User: The target is the Tol-pal system-associated acyl-CoA thioesterase from Pseudomonadota.

Target sequence: MSMISFVLPVRVYLEDTDAQGRVYNASYMRFFERARTEWLRSQGLDHVTLQESERISLVLSDIRINFLGPAWLDDQLHVSAELTKVSSVRFFFNQSVRRKSIHGEIVCQAIAKVACVDTLTGKPKRFSSGLFNDLRIDERQV

Starting minibinder: QAYTPEDLAEVMRAYDAFQEANPGIDDLVARGNPEAKALVDGFLDREDAKIDARQEEERRRRRR

Predicted structure:
């Protein structure tokens, strides 16, 4: 089983929608963040532990979102977070929102860049070498 | 002094160029290579110094 992806089920609530029951474009940012947080948890980590133990905060530094179709009040969404690259200072994710099933139609997708910063100063900070030892995305030998 | 979102974006763009100039450096850091760690830490220190200097210049130019 790959440890580089996670899919979060999300029920669309009234708070997520406009007056016509359509999911606000801005709501997808919150859904994507939750999925990345649960991906992090699936790796045995969480934001509070990173802040307390490493003085590391993970900050969304860049996101590109494509809105591909509507989602509606009471929909069951499947929000993915797939780690595509790890650097010393950033995680890169491909993310999608699918309606109804994990194989359903994609209604939103994003590329998210998450920076590692010092919790107190906001300055870029390198991950410690032991924190993510077993993450391997590209194992090609050349 | 805390970084603004613009400060962080600047450093991240500079890191992209640094990665291109040092292929494989992030893998070496992940494996615990001390020379690679020093290169990344040195880079981050130099970028921080640039940001600090600009912030100080901007503060000197503002009326209080």

How does this design sit?

Reply: Its first helix lies against target V89, R90, A115, V117 and P124, its second reaches target S87 and S88, and its third runs past target K123 and R126. All structures and binding effects here are computed, not measured. Each design is compared with the baseline, the best so far, and mutations are always in the binder.

User: Y3 lies along the target's T121 to P124 loop, K37 touches target R126 and hydrogen-bonds to S129, and V40 also meets R126. What is the net effect of Y3->F, K37->E and V40->I?

Reply: No net effect is predicted, so the starting design remains the baseline. F3 keeps most loop contacts, and E37 and I40 rest against target R126. A charge clash disappears, but so does binder D48's salt bridge to target K123, so gains and losses may cancel.

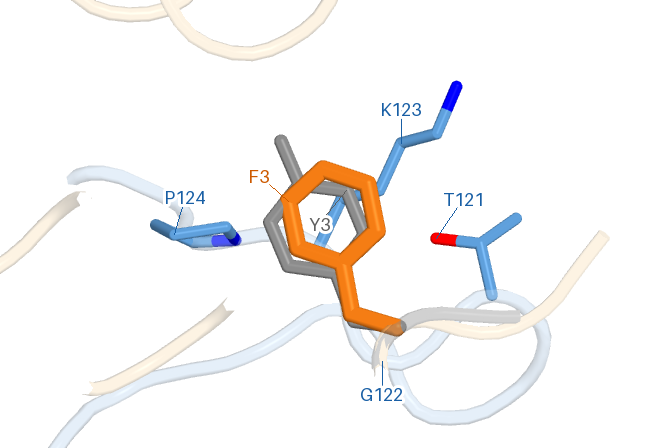
Y3->F beside target T121, G122, K123 and P124, with the old side chain gray, the new one orange and target residues blue. Here and below, any dashes link polar atoms that lie close in one sampled model; the text counts only contacts that most of the models share.

User: D41 forms a salt bridge with target R126, while D52 has no steady partner. What is expected from D41->I with D52->Q?

Reply: Probably unchanged binding. I41 leans on target R126, and Q52 grazes target K123. Packing along the arginine may substitute for the charge pair.

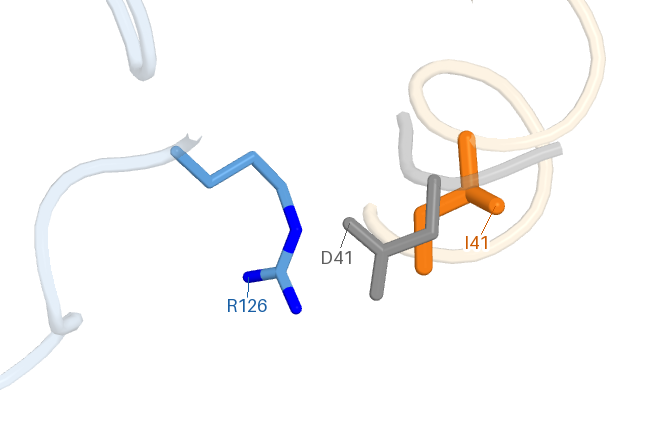
D41->I beside target R126.

User: Y3 also makes a backbone hydrogen bond to target T121. Is Y3->W alone stronger or weaker?

Reply: Neither; it is predicted to be about on par. W3 loses that bond but still covers target K123 and P124, suggesting that different aromatic rings can serve here.

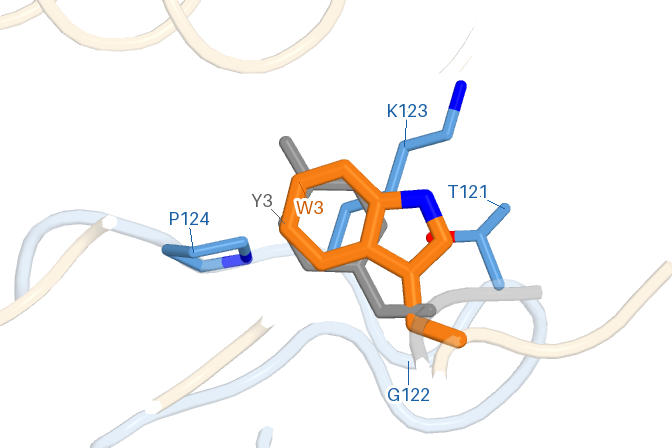
Y3->W with target T121 through P124.

User: D26, in helix 2, touches target S87 and hydrogen-bonds to the side chain and backbone of S88. Is D26->S an improvement?

Reply: No, modelled binding is neither better nor worse. S26 keeps the bond to the target's S88 backbone, and binder Y15 gains one to target S87. A small polar residue seems sufficient.

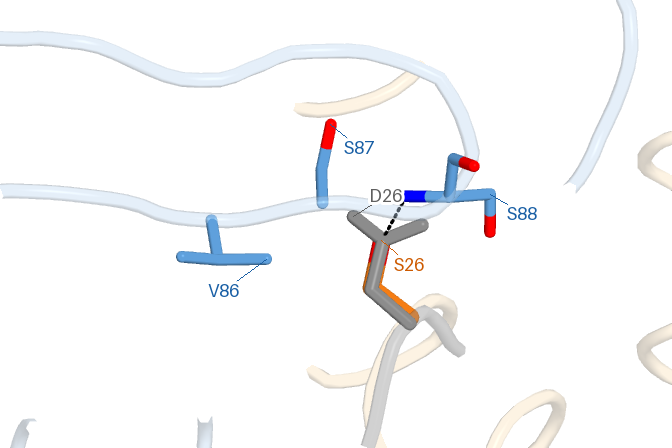
D26->S with target V86, S87 and S88.

User: Y3 covers the target's loop, and Y15 in helix 1 rests on target V89. Would Y3->M with Y15->K leave binding unaffected?

Reply: No, predicted binding drops sharply, and no reliable bound arrangement emerges. Lysine near target V89 and the positive R90 is a plausible culprit, but losing the ring at position 3 could also matter.

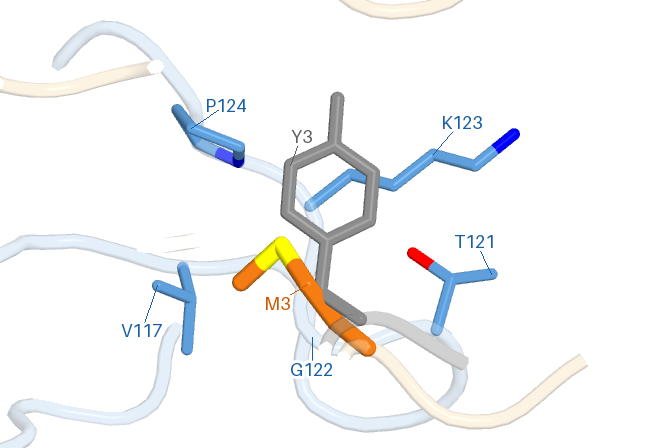
Y3->M, overlaid on the baseline's pose, with target V117 and T121 through P124.

User: What is the net effect of Y15->T alone, which replaces the ring on target V89?

Reply: Essentially none is predicted. T15 only brushes target V89 and R90, while binder Q19 gains a hydrogen bond to target S87. The ring at position 15 therefore looks dispensable on its own.

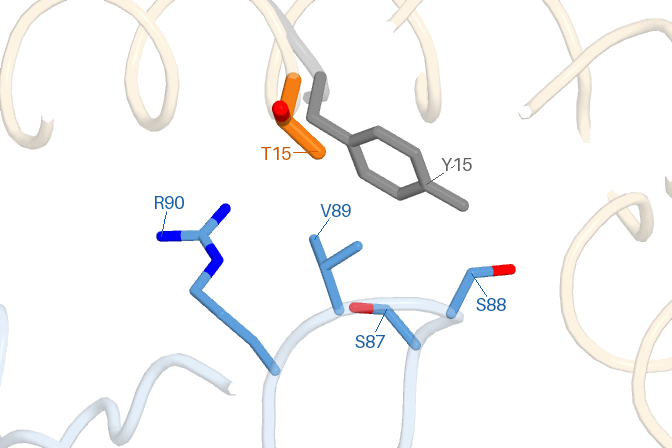
Y15->T with target S87, S88, V89 and R90.

User: V11, in helix 1, touches target P124. What is the expected outcome of V11->A?

Reply: Probably unchanged binding. A11 still reaches the proline, so a methyl group appears to be enough.

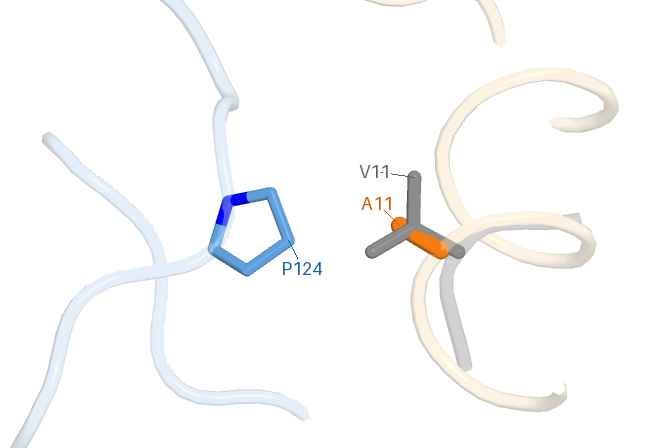
V11->A beside target P124.

User: K37, in helix 3, bonds to target S129 and holds its positive charge near target R126. Is K37->E alone stronger or weaker?

Reply: Stronger, by prediction, and it becomes the baseline. E37 forms a salt bridge with target R126, so repulsion likely gives way to attraction. That bridge is absent when Y3->F and V40->I accompany it, which may explain why that design gains nothing.

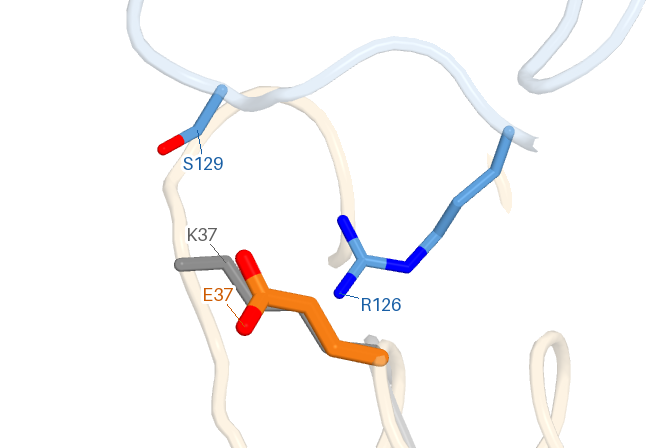
K37->E with target R126 and S129.

User: R31, in helix 2, has no lasting contact with the target. Does R31->K improve binding?

Reply: No, it is computed to be neither better nor worse. K31 finds no partner either, and the charge stays the same.

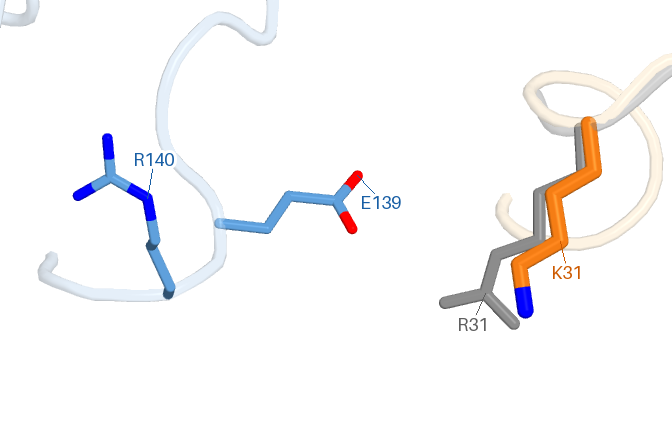
R31->K with target E139 and R140.

User: M12 nestles among target V89, R90, A115 and P124, Q19 skims target K85 and S87, and V40 meets target R126. Would M12->K, Q19->W and V40->W leave binding unaffected?

Reply: No, predicted binding falls steeply, with no dependable placement on the target. K12 would put a charge into a largely nonpolar patch beside target R90, though either bulky tryptophan could share the blame.

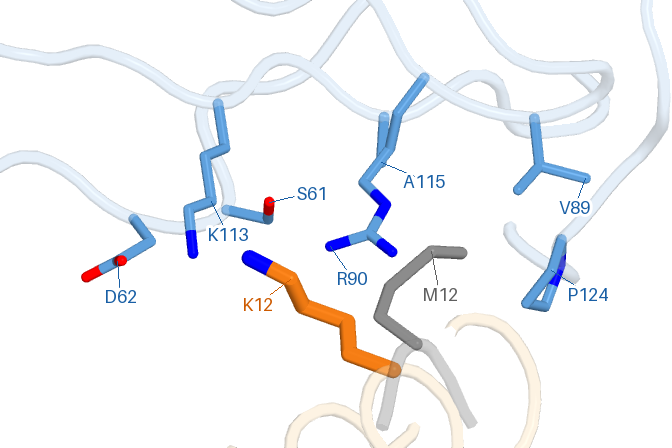
M12->K, overlaid on the baseline's pose, with target S61, D62, V89, R90, K113, A115 and P124.

User: L8 sits on target A115 and V117, G32 in a loop grazes target S129, and R54 has no steady partner. What is the net effect of L8->F, G32->D and R54->Q?

Reply: A predicted net loss. F8 adds target S61 and P124, D32 brushes target S128, and Q54 stays free. Binder M12 loses target A115, so the ring may crowd its neighbour, or the loop may need glycine's flexibility. This design cannot separate the causes.

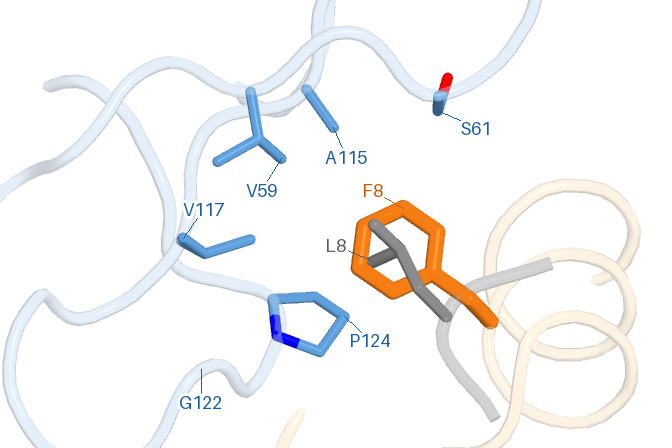
L8->F with target V59, S61, A115, V117, G122 and P124.

User: Q19 lightly touches target K85 and S87, R31 is unpaired, and V40 lies against target R126. What should I expect from Q19->M, R31->Y and V40->Q?

Reply: Probably unchanged binding. M19 makes no steady contact, Y31 skims target N133 and R140, and Q40 hydrogen-bonds to target S88 and R126. Binder E37 loses its salt bridge, perhaps offsetting the new bonds.

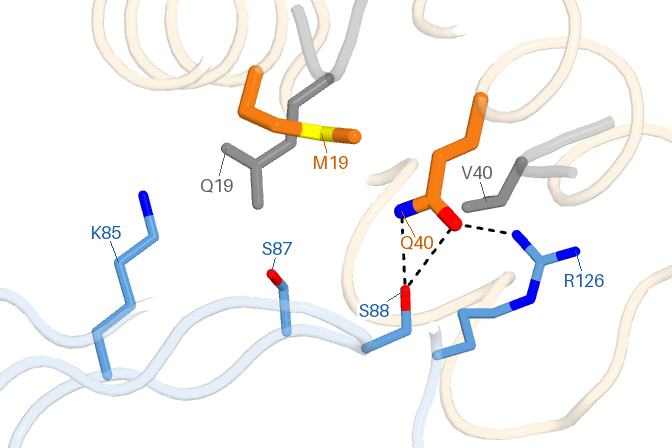
V40->Q and Q19->M with target K85, S87, S88 and R126.

User: D16 pairs with target R90, Q19 grazes target K85 and S87, and E37 pairs with target R126. Is a design with D16->E, Q19->E and E37->V stronger or weaker?

Reply: Stronger in the predictions, and all three carry into the new baseline. The longer E16 bridges to target R90 and K113, and E19 bridges to target K85. V37 only brushes target R126 and S129. The new charge pairs plausibly outweigh the lost one, although no mutation is isolated. Valine also leaves position 37 free of the original repulsion.

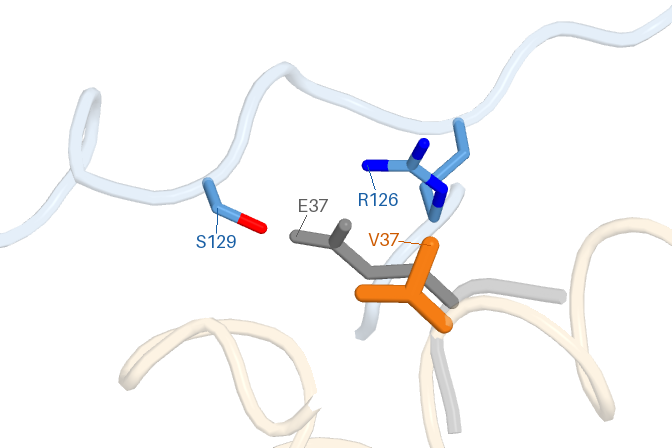
E37->V with target R126 and S129.

User: E19 now pairs with target K85, and V37 skims target R126 and S129. Is E19->Q with V37->A an improvement?

Reply: No, it is a predicted regression. Q19 merely grazes target S87, A37 hardly reaches target R126, and binder E16 loses its bridge to target K113. The missing salt bridges are a likely cause, though the smaller alanine may contribute.

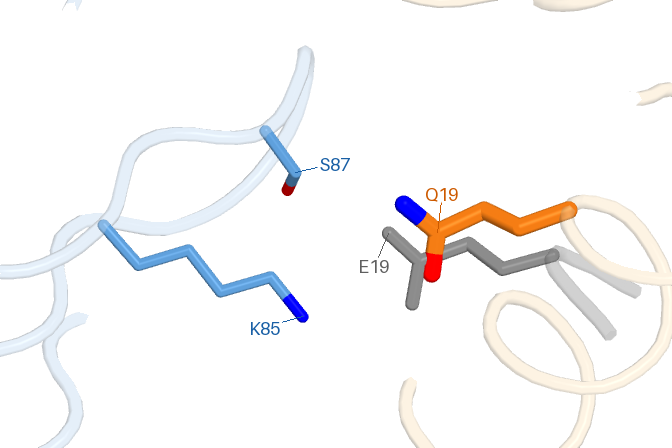
E19->Q with target K85 and S87.

User: V29, in helix 2, touches target R126, and its backbone bonds to target S129. Would V29->H leave binding unaffected?

Reply: No, modelled binding drops. H29 still touches target R126 and hydrogen-bonds to target S88, but the bond to S129 is gone. The larger, polar ring may shift how this helix sits, so a new hydrogen bond need not bring a gain.

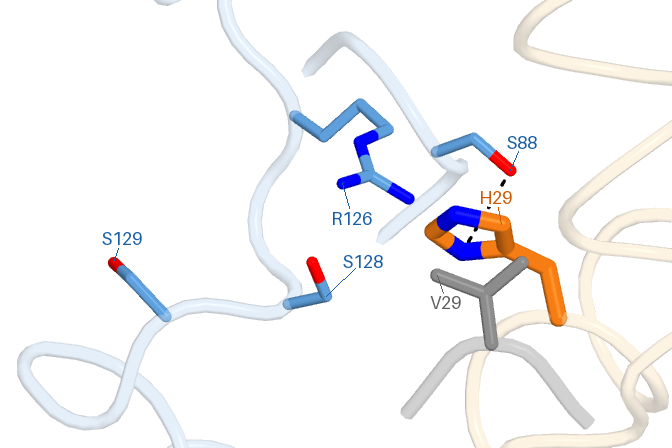
V29->H with target S88, R126, S128 and S129.

User: What is the net effect of E19->R, at the residue paired with target K85?

Reply: A net loss is predicted. R19 touches target S87 but puts positive charge near K85, and binder E16 again loses target K113. This single mutation supports the inference that an acid suits position 19.

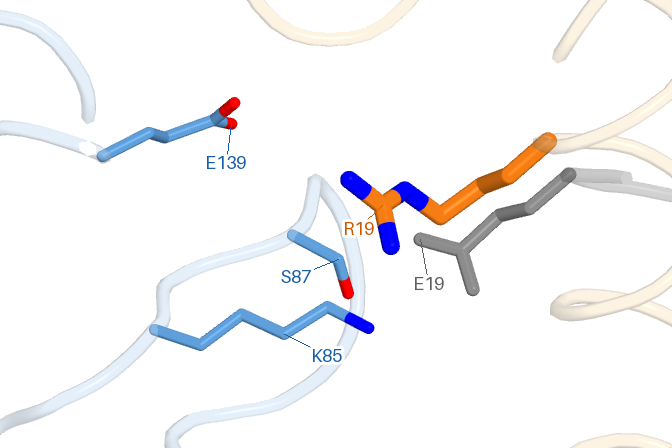
E19->R with target K85, S87 and E139.

User: D27 in helix 2 sits near the like-charged target E139, and D48 in helix 3 pairs with target K123. What is expected from D27->R with D48->N?

Reply: Probably improved binding, making this the baseline. R27 bonds to the backbone of target E139 and touches V142. N48 stays against target K123 and bonds to the backbone of P124. Helix 2 also gains contacts with target F132 and N133, and binder R31 bridges to target E139, while E16 loses target K113. Relieving repulsion may let helix 2 settle closer, but either mutation could contribute.

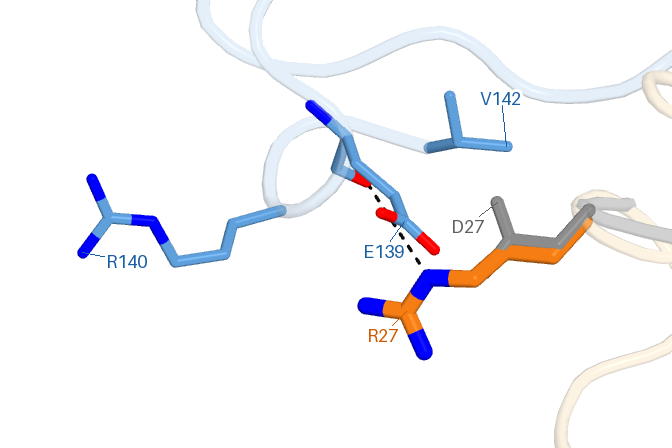
D27->R with target E139, R140 and V142.

User: Which design is best overall?

Reply: That one, carrying D16->E, Q19->E, D27->R, K37->V and D48->N relative to the start. It is predicted to bind far better, with a confidently modelled interface.

Final sequence: QAYTPEDLAEVMRAYEAFEEANPGIDRLVARGNPEAVALVDGFLDRENAKIDARQEEERRRRRR

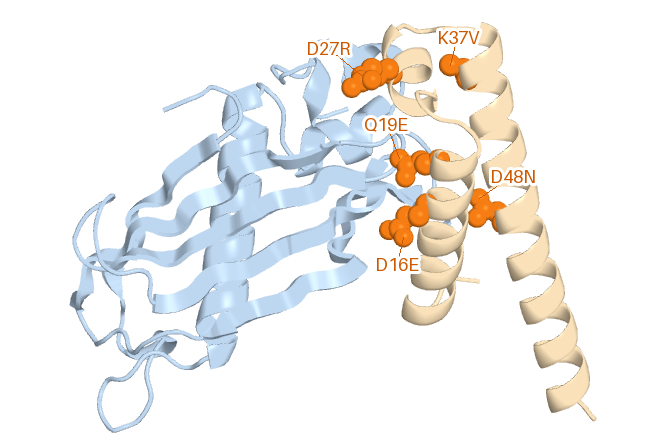
The whole final complex, with the target pale blue, the binder pale orange and side chains that differ from the start as orange spheres.

User: What does this target want from a binder?

Reply: The predictions favor a nonpolar core, with binder L8 and M12 on target A115 and P124, M12 and Y15 on target V89, and an aromatic at position 3 along target K123 and P124. Binder positions 11 and 15 tolerate smaller residues.

Around that core, they favor matching the local charge. Acids suit binder 16 and 19, near target R90 and K85, although the E19 bridge is not among the final design's steady contacts. Near target R126, binder 37 can be acidic or valine, while D41 pairs with the arginine and V40 and L44 lie against it. Near the acidic target E139, the best design has arginines at 27 and 31. A small polar residue at 26 holds target S88, V29 meets target F132, and N48 bonds to the target's P124 backbone.

The predictions argue against positive charge at binder 19 or 37 and histidine at 29. Lysine at 12 or 15, tryptophan at 19 or 40 and phenylalanine at 8 also warrant caution, though each appears only alongside other mutations.